# Mutating a nanobody against Mycobacterium tuberculosis acid phosphatase

The target is acid phosphatase from Mycobacterium tuberculosis.

Target sequence: MGVRNHRLLLLRHGETAWSTLGRHTGGTEVELTDTGRTQAELAGQLLGELELDDPIVICSPRRRTLDTAKLAGLTVNEVTGLLAEWDYGSYEGLTTPQIRESEPDWLVWTHGCPAGESVAQVNDRADSAVALALEHMSSRDVLFVSHGHFSRAVITRWVQLPLAEGSRFAMPTASIGICGFEHGVRQLAVLGLTGHPQPIAAG

Starting nanobody, numbered sequentially along the chain: EVQLVESGGGLVQPGRSLTLSCAASGFTLGDYSVGWYRQAPGKQRELVAAIVGDATVYADSVKGRFTISRDNAKNSIYLQMNSLRPEDTALYYCAAFGSDPGGPNYWGQGTQVTVSS

Predicted complex (target, then binder):
Amino acid sequence: MGVRNHRLLLLRHGETAWSTLGRHTGGTEVELTDTGRTQAELAGQLLGELELDDPIVICSPRRRTLDTAKLAGLTVNEVTGLLAEWDYGSYEGLTTPQIRESEPDWLVWTHGCPAGESVAQVNDRADSAVALALEHMSSRDVLFVSHGHFSRAVITRWVQLPLAEGSRFAMPTASIGICGFEHGVRQLAVLGLTGHPQPIAAG
Amino acid sequence: EVQLVESGGGLVQPGRSLTLSCAASGFTLGDYSVGWYRQAPGKQRELVAAIVGDATVYADSVKGRFTISRDNAKNSIYLQMNSLRPEDTALYYCAAFGSDPGGPNYWGQGTQVTVSS
């Protein structure tokens, strides 16, 4: 049985008022909702069940990600802008329908954001995040606490797809993705794992 | 030239207090999220306290004992450490994290705090 290179895990921050409205949230500091705080606590319970191997926890510098990590019971080892959300520039705070009033067929994965990050820039930043994870994975599991679009970008680059393919991965608030290896091949092992209560007593 | 310089570390007895300072030069610290980290020998570095926007975040191990503050007029941040314990012994770093993704992060060189009888 093949064993166990270390894993890269991704945790998206819990729900915010802007995530429920579909508003693009980059650098704007928006708090977790009560639901988002509950989501973060449940994610922490789930992470505890994964038996992480001496993990290093690396977190985006936004309040919503730091609060998610704290509520999940994580000790944050590093904070880095490398894990920040896609810089939406002129589109910060807008929904996709609002953006499409001026840019029909807009999609962040193909069009990027004026005065923010292009697709190429996020591709390069995601590659840097993958390299950071790989540096630590020789000795430990790595947990990134990050955001919706950027976590999907990291997943896309982990599996060595062009960044535009990030549109194909869904990542709910406070969900966990797990990147690993099978026979030396980088693989997305789990996507969208949430801390929903499981009826353990009922089963 | 961009710099963060910590000061105020030293040897203190358990139960005593210490204030760490971190002065920024070459950039406006108020434009950044900022934090204090510590690294004890043989341990991973950990976040101790941070200021993000208008909010503060503390590690559970220091909550109620440590206070982070920022003085934008002096381009500085501080860490007030009360009721110090031997397990607080570490090299303490300040750091500033860019508001823009992928922007440069800045780290100080660290100041040693040793809590010992």

All structures here are modeled, and every effect on binding is an estimate that no experiment has tested.

## Design 1: G53W

G53W, in the nanobody's CDR2, is predicted to diminish binding greatly. Gly53 has no lasting contact with the target, and with tryptophan there the nanobody cannot be placed reliably. The loop may lack room for an indole ring or may need glycine's backbone freedom.

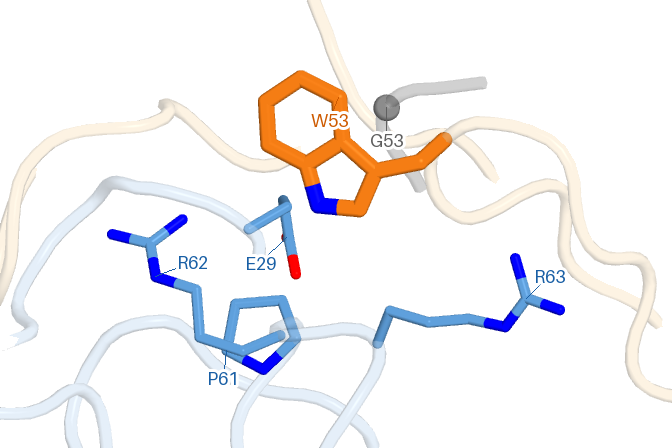
G53W, with the old residue in gray, the new one in orange, and target residues Glu29, Pro61, Arg62 and Arg63 in blue. In every panel, a dashed line is a polar contact in that particular model; the text goes by what most predictions agree on, which may be fewer bonds.

## Design 2: P101M

With P101M in CDR3, predicted affinity falls far below that of the starting design. Pro101 rests against the target's Ala84, Asp87, Glu117 and Arg125, whereas the methionine variant has no dependable binding mode. Proline's compact ring probably both fits this patch and stiffens the loop, which a flexible chain cannot do.

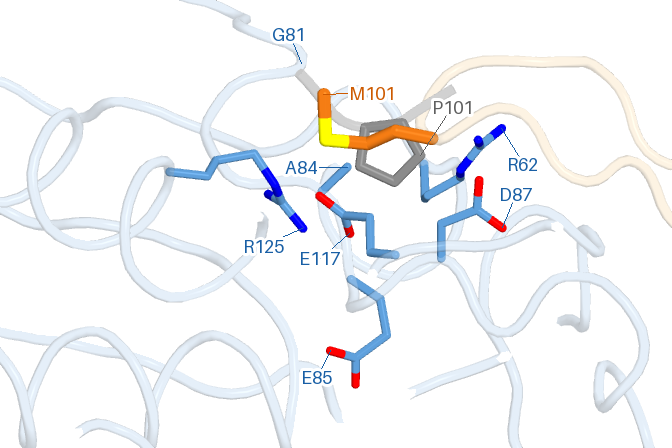
P101M beside target residues Ala84, Asp87, Glu117 and Arg125.

## Design 3: A55V

The CDR2 mutation A55V is predicted to be strongly deleterious. Ala55 lies against the target's Arg63, and valine leaves the arrangement of the complex uncertain. That such a small addition costs so much suggests a tight space, or a backbone shape that disfavors a β-branched residue.

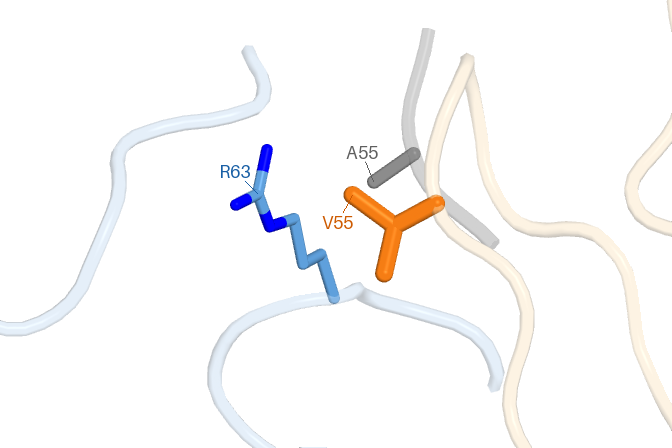
A55V next to target Arg63.

## Design 4: P101Y

Predicted affinity is much lower with P101Y than in the starting design. Proline's fit against the target patch around Ala84 and Arg125 gives way to an ill-defined complex. An aromatic ring fares as poorly as methionine, consistent with a need for proline's small size or rigidity.

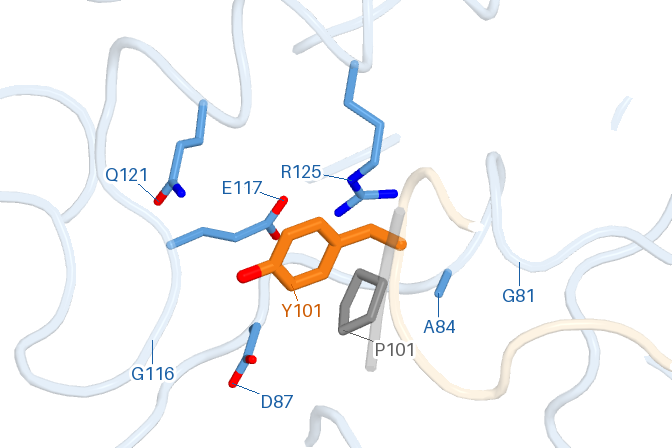
P101Y with target residues Ala84, Asp87, Glu117, Gln121 and Arg125.

## Design 5: F97W/S99D/P101F

Together, the CDR3 mutations F97W/S99D/P101F are predicted to be very harmful. Originally, Phe97 leans on the target's Pro61 and Val79, and the Ser99 backbone hydrogen-bonds to target Arg62. The mutant has no trustworthy placement. Losing Pro101 could be enough to explain this, given its other replacements, but the three effects cannot be separated.

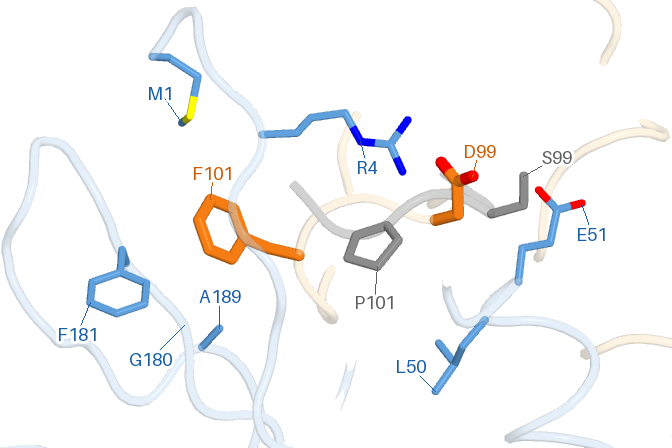
P101F and S99D, with the old binder overlaid on the new pose, near target residues Met1, Arg4, Leu50, Glu51 and Phe181.

## Design 6: Y58W

Y58W in CDR2 is predicted to be neutral. Either residue hydrogen-bonds to target Lys70 through its backbone, which may explain the tolerance. Elsewhere, gains and losses appear to cancel: nanobody Val57 meets target Leu66 and CDR3 adds hydrogen bonds, but nanobody Asp60 loses its salt bridge to Lys70. The starting nanobody remains the best design so far.

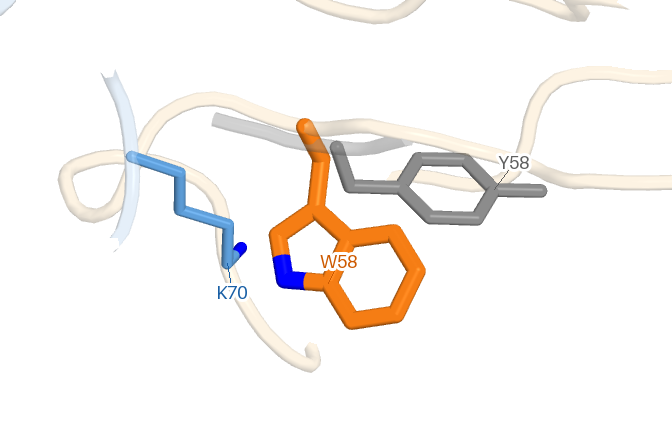
Y58W alongside target Lys70.

## Design 7: A55G

Predicted affinity rises with A55G. Alanine sits against target Arg63, while glycine only grazes it, so added contact does not explain the gain. Glycine outperforms alanine and valine does far worse, suggesting that less bulk relieves crowding or lets CDR2 turn more comfortably. A55G is carried forward.

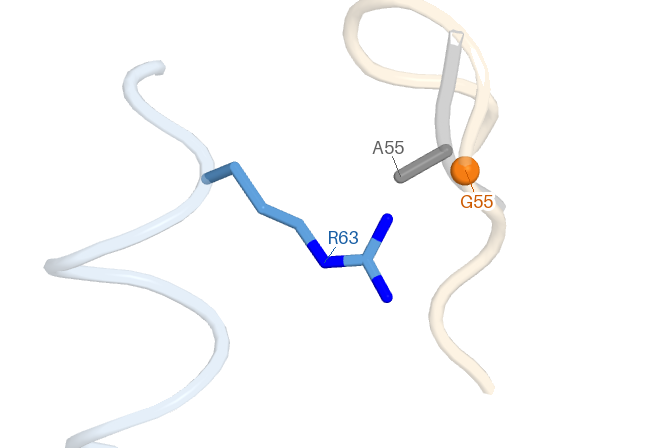
A55G near target Arg63.

## Design 8: S99G

Adding S99G is predicted to diminish binding relative to the best design so far. The backbone hydrogen bond to target Arg62 survives, but nanobody Tyr37 and Leu47 lose their contacts with target Val79, and nanobody Val52 parts from Arg62. Glycine may loosen CDR3 enough to shift how the nanobody sits.

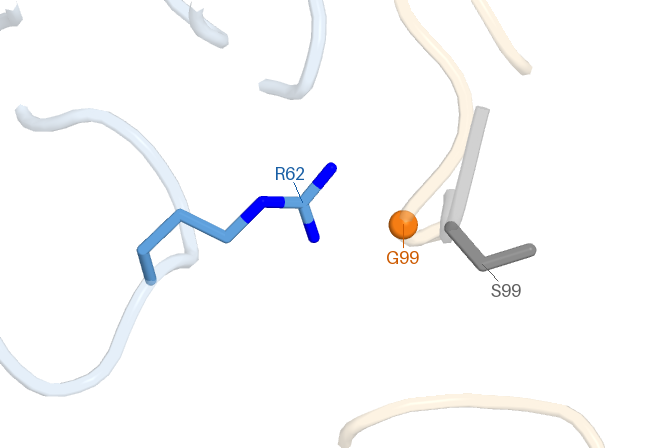
S99G beside target Arg62.

## Design 9: N105T

N105T in CDR3 leaves predicted affinity essentially unchanged and is not kept. In the best design so far, Asn105 only brushes target Val79, Thr80 and Gly81, and threonine similarly skims Val79 and Thr80. Nanobody Leu47 loses contact with Val79 at no evident cost. Either small polar side chain seems adequate here.

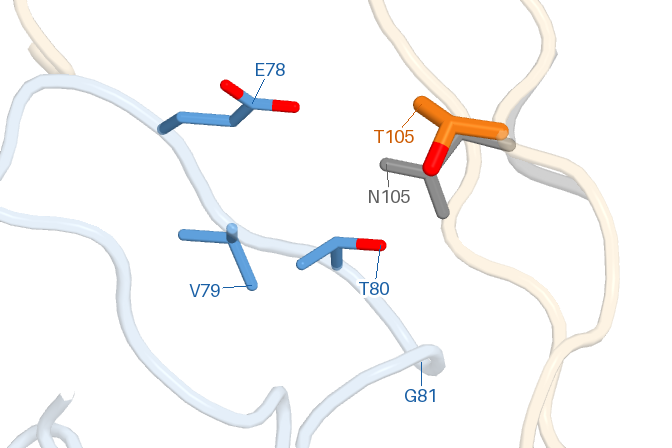
N105T with target residues Glu78, Val79, Thr80 and Gly81.

## Design 10: S99D

S99D is predicted to be deleterious. Aspartate trades serine's backbone hydrogen bond to target Arg62 for packing and a salt bridge with that residue, but it also approaches the target's negatively charged Glu29. Nanobody Leu47 and Val52 lose packing as well. Repulsion and poorer fit may outweigh the salt bridge, so a new charge should be judged against all its neighbors.

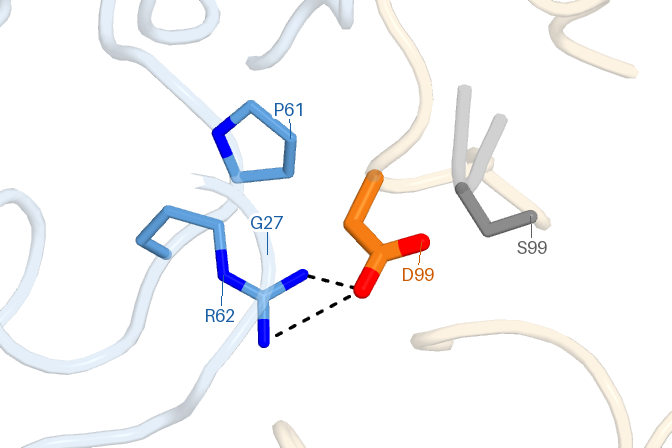
S99D near target residues Gly27, Pro61 and Arg62.

## Design 11: S33N/G55A/G102N

Predicted affinity falls steeply with S33N/G55A/G102N, which alters all three CDRs. Beforehand, Ser33 and Gly55 lightly touch target Pro61 and Arg63, respectively, and Gly102 shares a backbone hydrogen bond with target Gly81. Afterward, no reliable complex emerges. Restoring Ala55 undoes an earlier gain, but the starting design accommodates alanine, so one or both asparagines probably contribute.

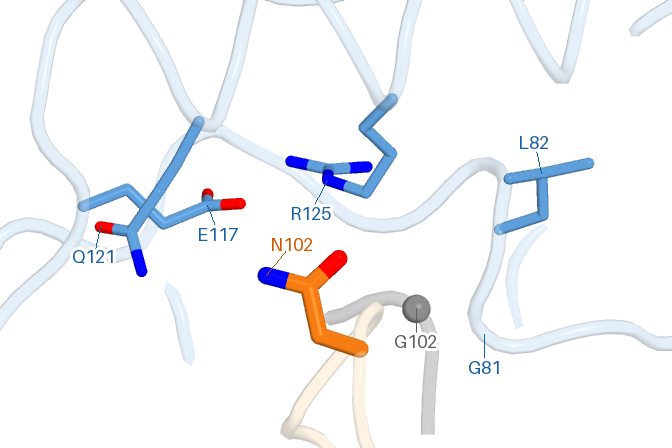
G102N among target residues Gly81, Leu82, Glu117, Gln121 and Arg125.

## Design 12: V57I

V57I in CDR2 is predicted to boost binding. Valine contacts Leu66 on a target helix, and isoleucine keeps that contact while reaching Arg63. Its extra carbon plausibly covers more nonpolar surface, outweighing the packing lost by nanobody Leu47 and Val52. V57I joins A55G in the best design so far.

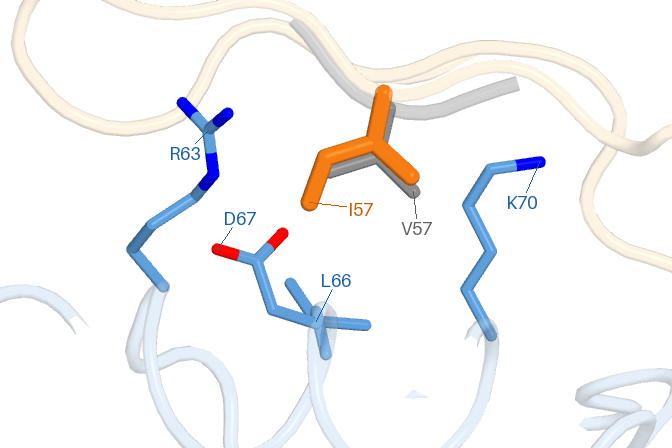
V57I against target residues Arg63, Leu66, Asp67 and Lys70.

## Design 13: P104R

Predicted affinity is slightly higher with P104R in CDR3, and the mutation is kept. Neither proline nor arginine consistently touches the target, and the backbone hydrogen bond between nanobody Gly102 and target Gly81 disappears. The contacts do not account for this small gain.

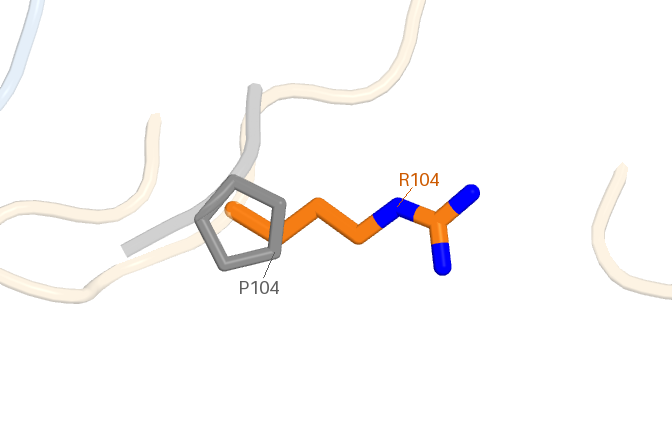
P104R, with no target residue close enough to show.

## Design 14: S99D

On the background of A55G/V57I/P104R, S99D is again predicted to be harmful. This time aspartate retains the backbone hydrogen bond to target Arg62 and rests against it, without a salt bridge. Framework residues Tyr37, Gln44 and Leu47 lose contacts with target Val79, Arg140 and Val76, respectively. Repulsion from target Glu29 is not seen here, so disturbed seating, also suggested by S99G, is the more consistent explanation. Ser99 stays.

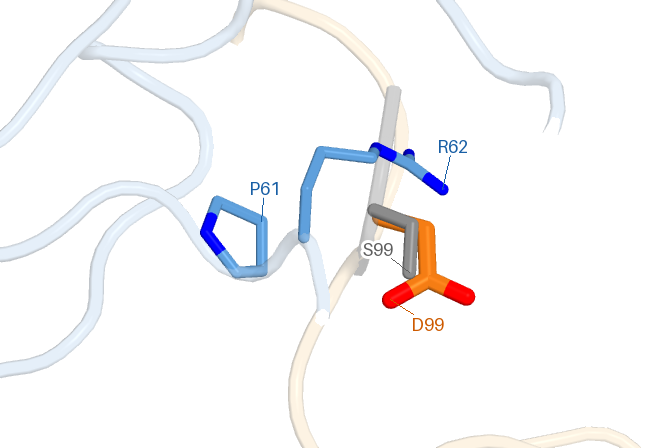
S99D next to target Pro61 and Arg62.

## Design 15: G30S/T56P/G102R

The combination G30S/T56P/G102R is predicted to be helpful. In CDR1, position 30 has no regular target contact before or after. Thr56 only skims target Arg63, whereas Pro56 hydrogen-bonds to it through the backbone. Arg102 adds a glancing contact with target Gln121, and nanobody Val52 now meets target Leu66.

Proline may hold CDR2 in a shape that suits the helix, but no variant isolates its contribution. All three mutations are carried forward.

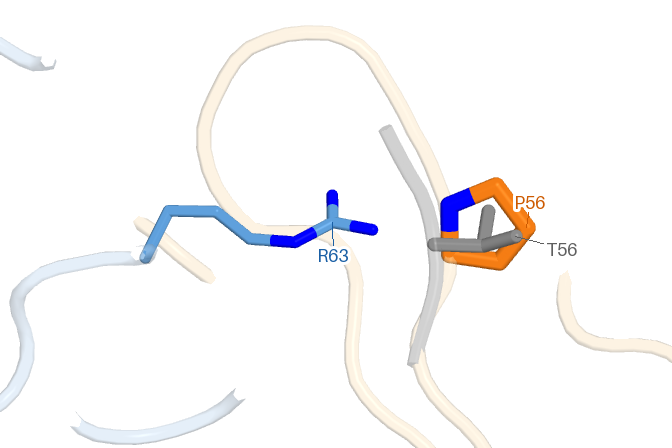
T56P beside target Arg63.

## Design 16: S33G

With S33G in CDR1, predicted affinity rises slightly, and the mutation is retained. Neither residue stays in contact with the target, but nanobody Ile57 shifts its packing from target Arg63 to Asp67 and Lys70. The benefit may be indirect, with the smaller residue letting neighboring CDR2 settle along the helix.

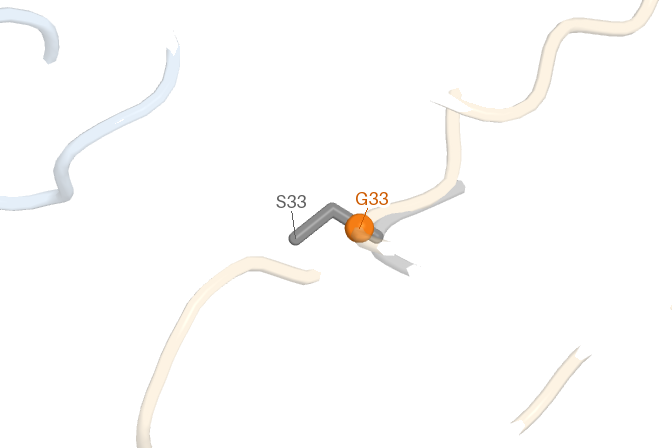
S33G, with no target residue near enough to be drawn.

## The final design

The best design overall is design 16, which carries G30S/S33G/A55G/T56P/V57I/G102R/P104R. Its predicted affinity is far higher than that of the starting nanobody, and its interface is modeled with confidence.

Final sequence: EVQLVESGGGLVQPGRSLTLSCAASGFTLSDYGVGWYRQAPGKQRELVAAIVGDGPIYADSVKGRFTISRDNAKNSIYLQMNSLRPEDTALYYCAAFGSDPRGRNYWGQGTQVTVSS

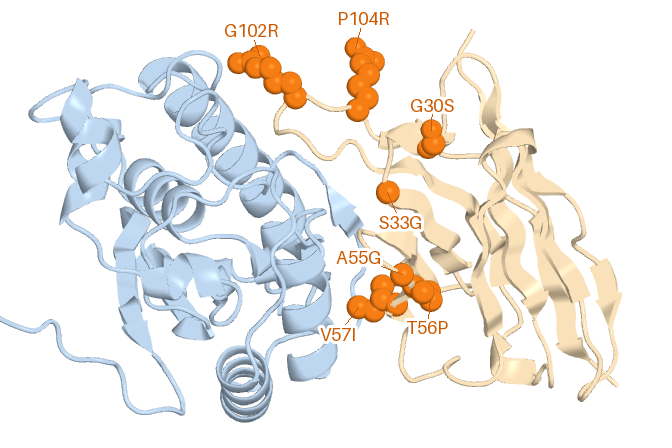
The final complex, with the target in pale blue, the nanobody in pale orange, and side chains that differ from the start as orange spheres.

## What this target wants from a binder

The predictions favor a CDR2 that lies close to the target helix spanning Arg63 to Lys70. The backbones of nanobody Val52, Gly55 and Pro56 hydrogen-bond to Arg63, while the aliphatic side chains of Val52 and Ile57 cover Leu66. Glycine is preferred at 55 and isoleucine at 57. Position 58 reaches Lys70 through its backbone and accepts tyrosine or tryptophan.

The nanobody framework supplies another part of the modeled interface, although no mutation tests it. Tyr37, Gln44, Arg45, Glu46 and Leu47 engage the target mainly along Thr75 to Val79, and the acidic Asp60 pairs with target Lys70.

In CDR3, the predictions favor serine at 99, beside target Arg62, and proline at 101, against target Ala84, Asp87, Glu117 and Arg125. The nanobody's aromatic Phe97 and polar Asn105 both contact target Val79.

The predictions argue against tryptophan at 53, added bulk at 55, large replacements for Pro101, and glycine or aspartate at 99, even when aspartate gains a salt bridge. They favor modest changes that refine the fit of CDR2 while preserving the CDR3 anchors.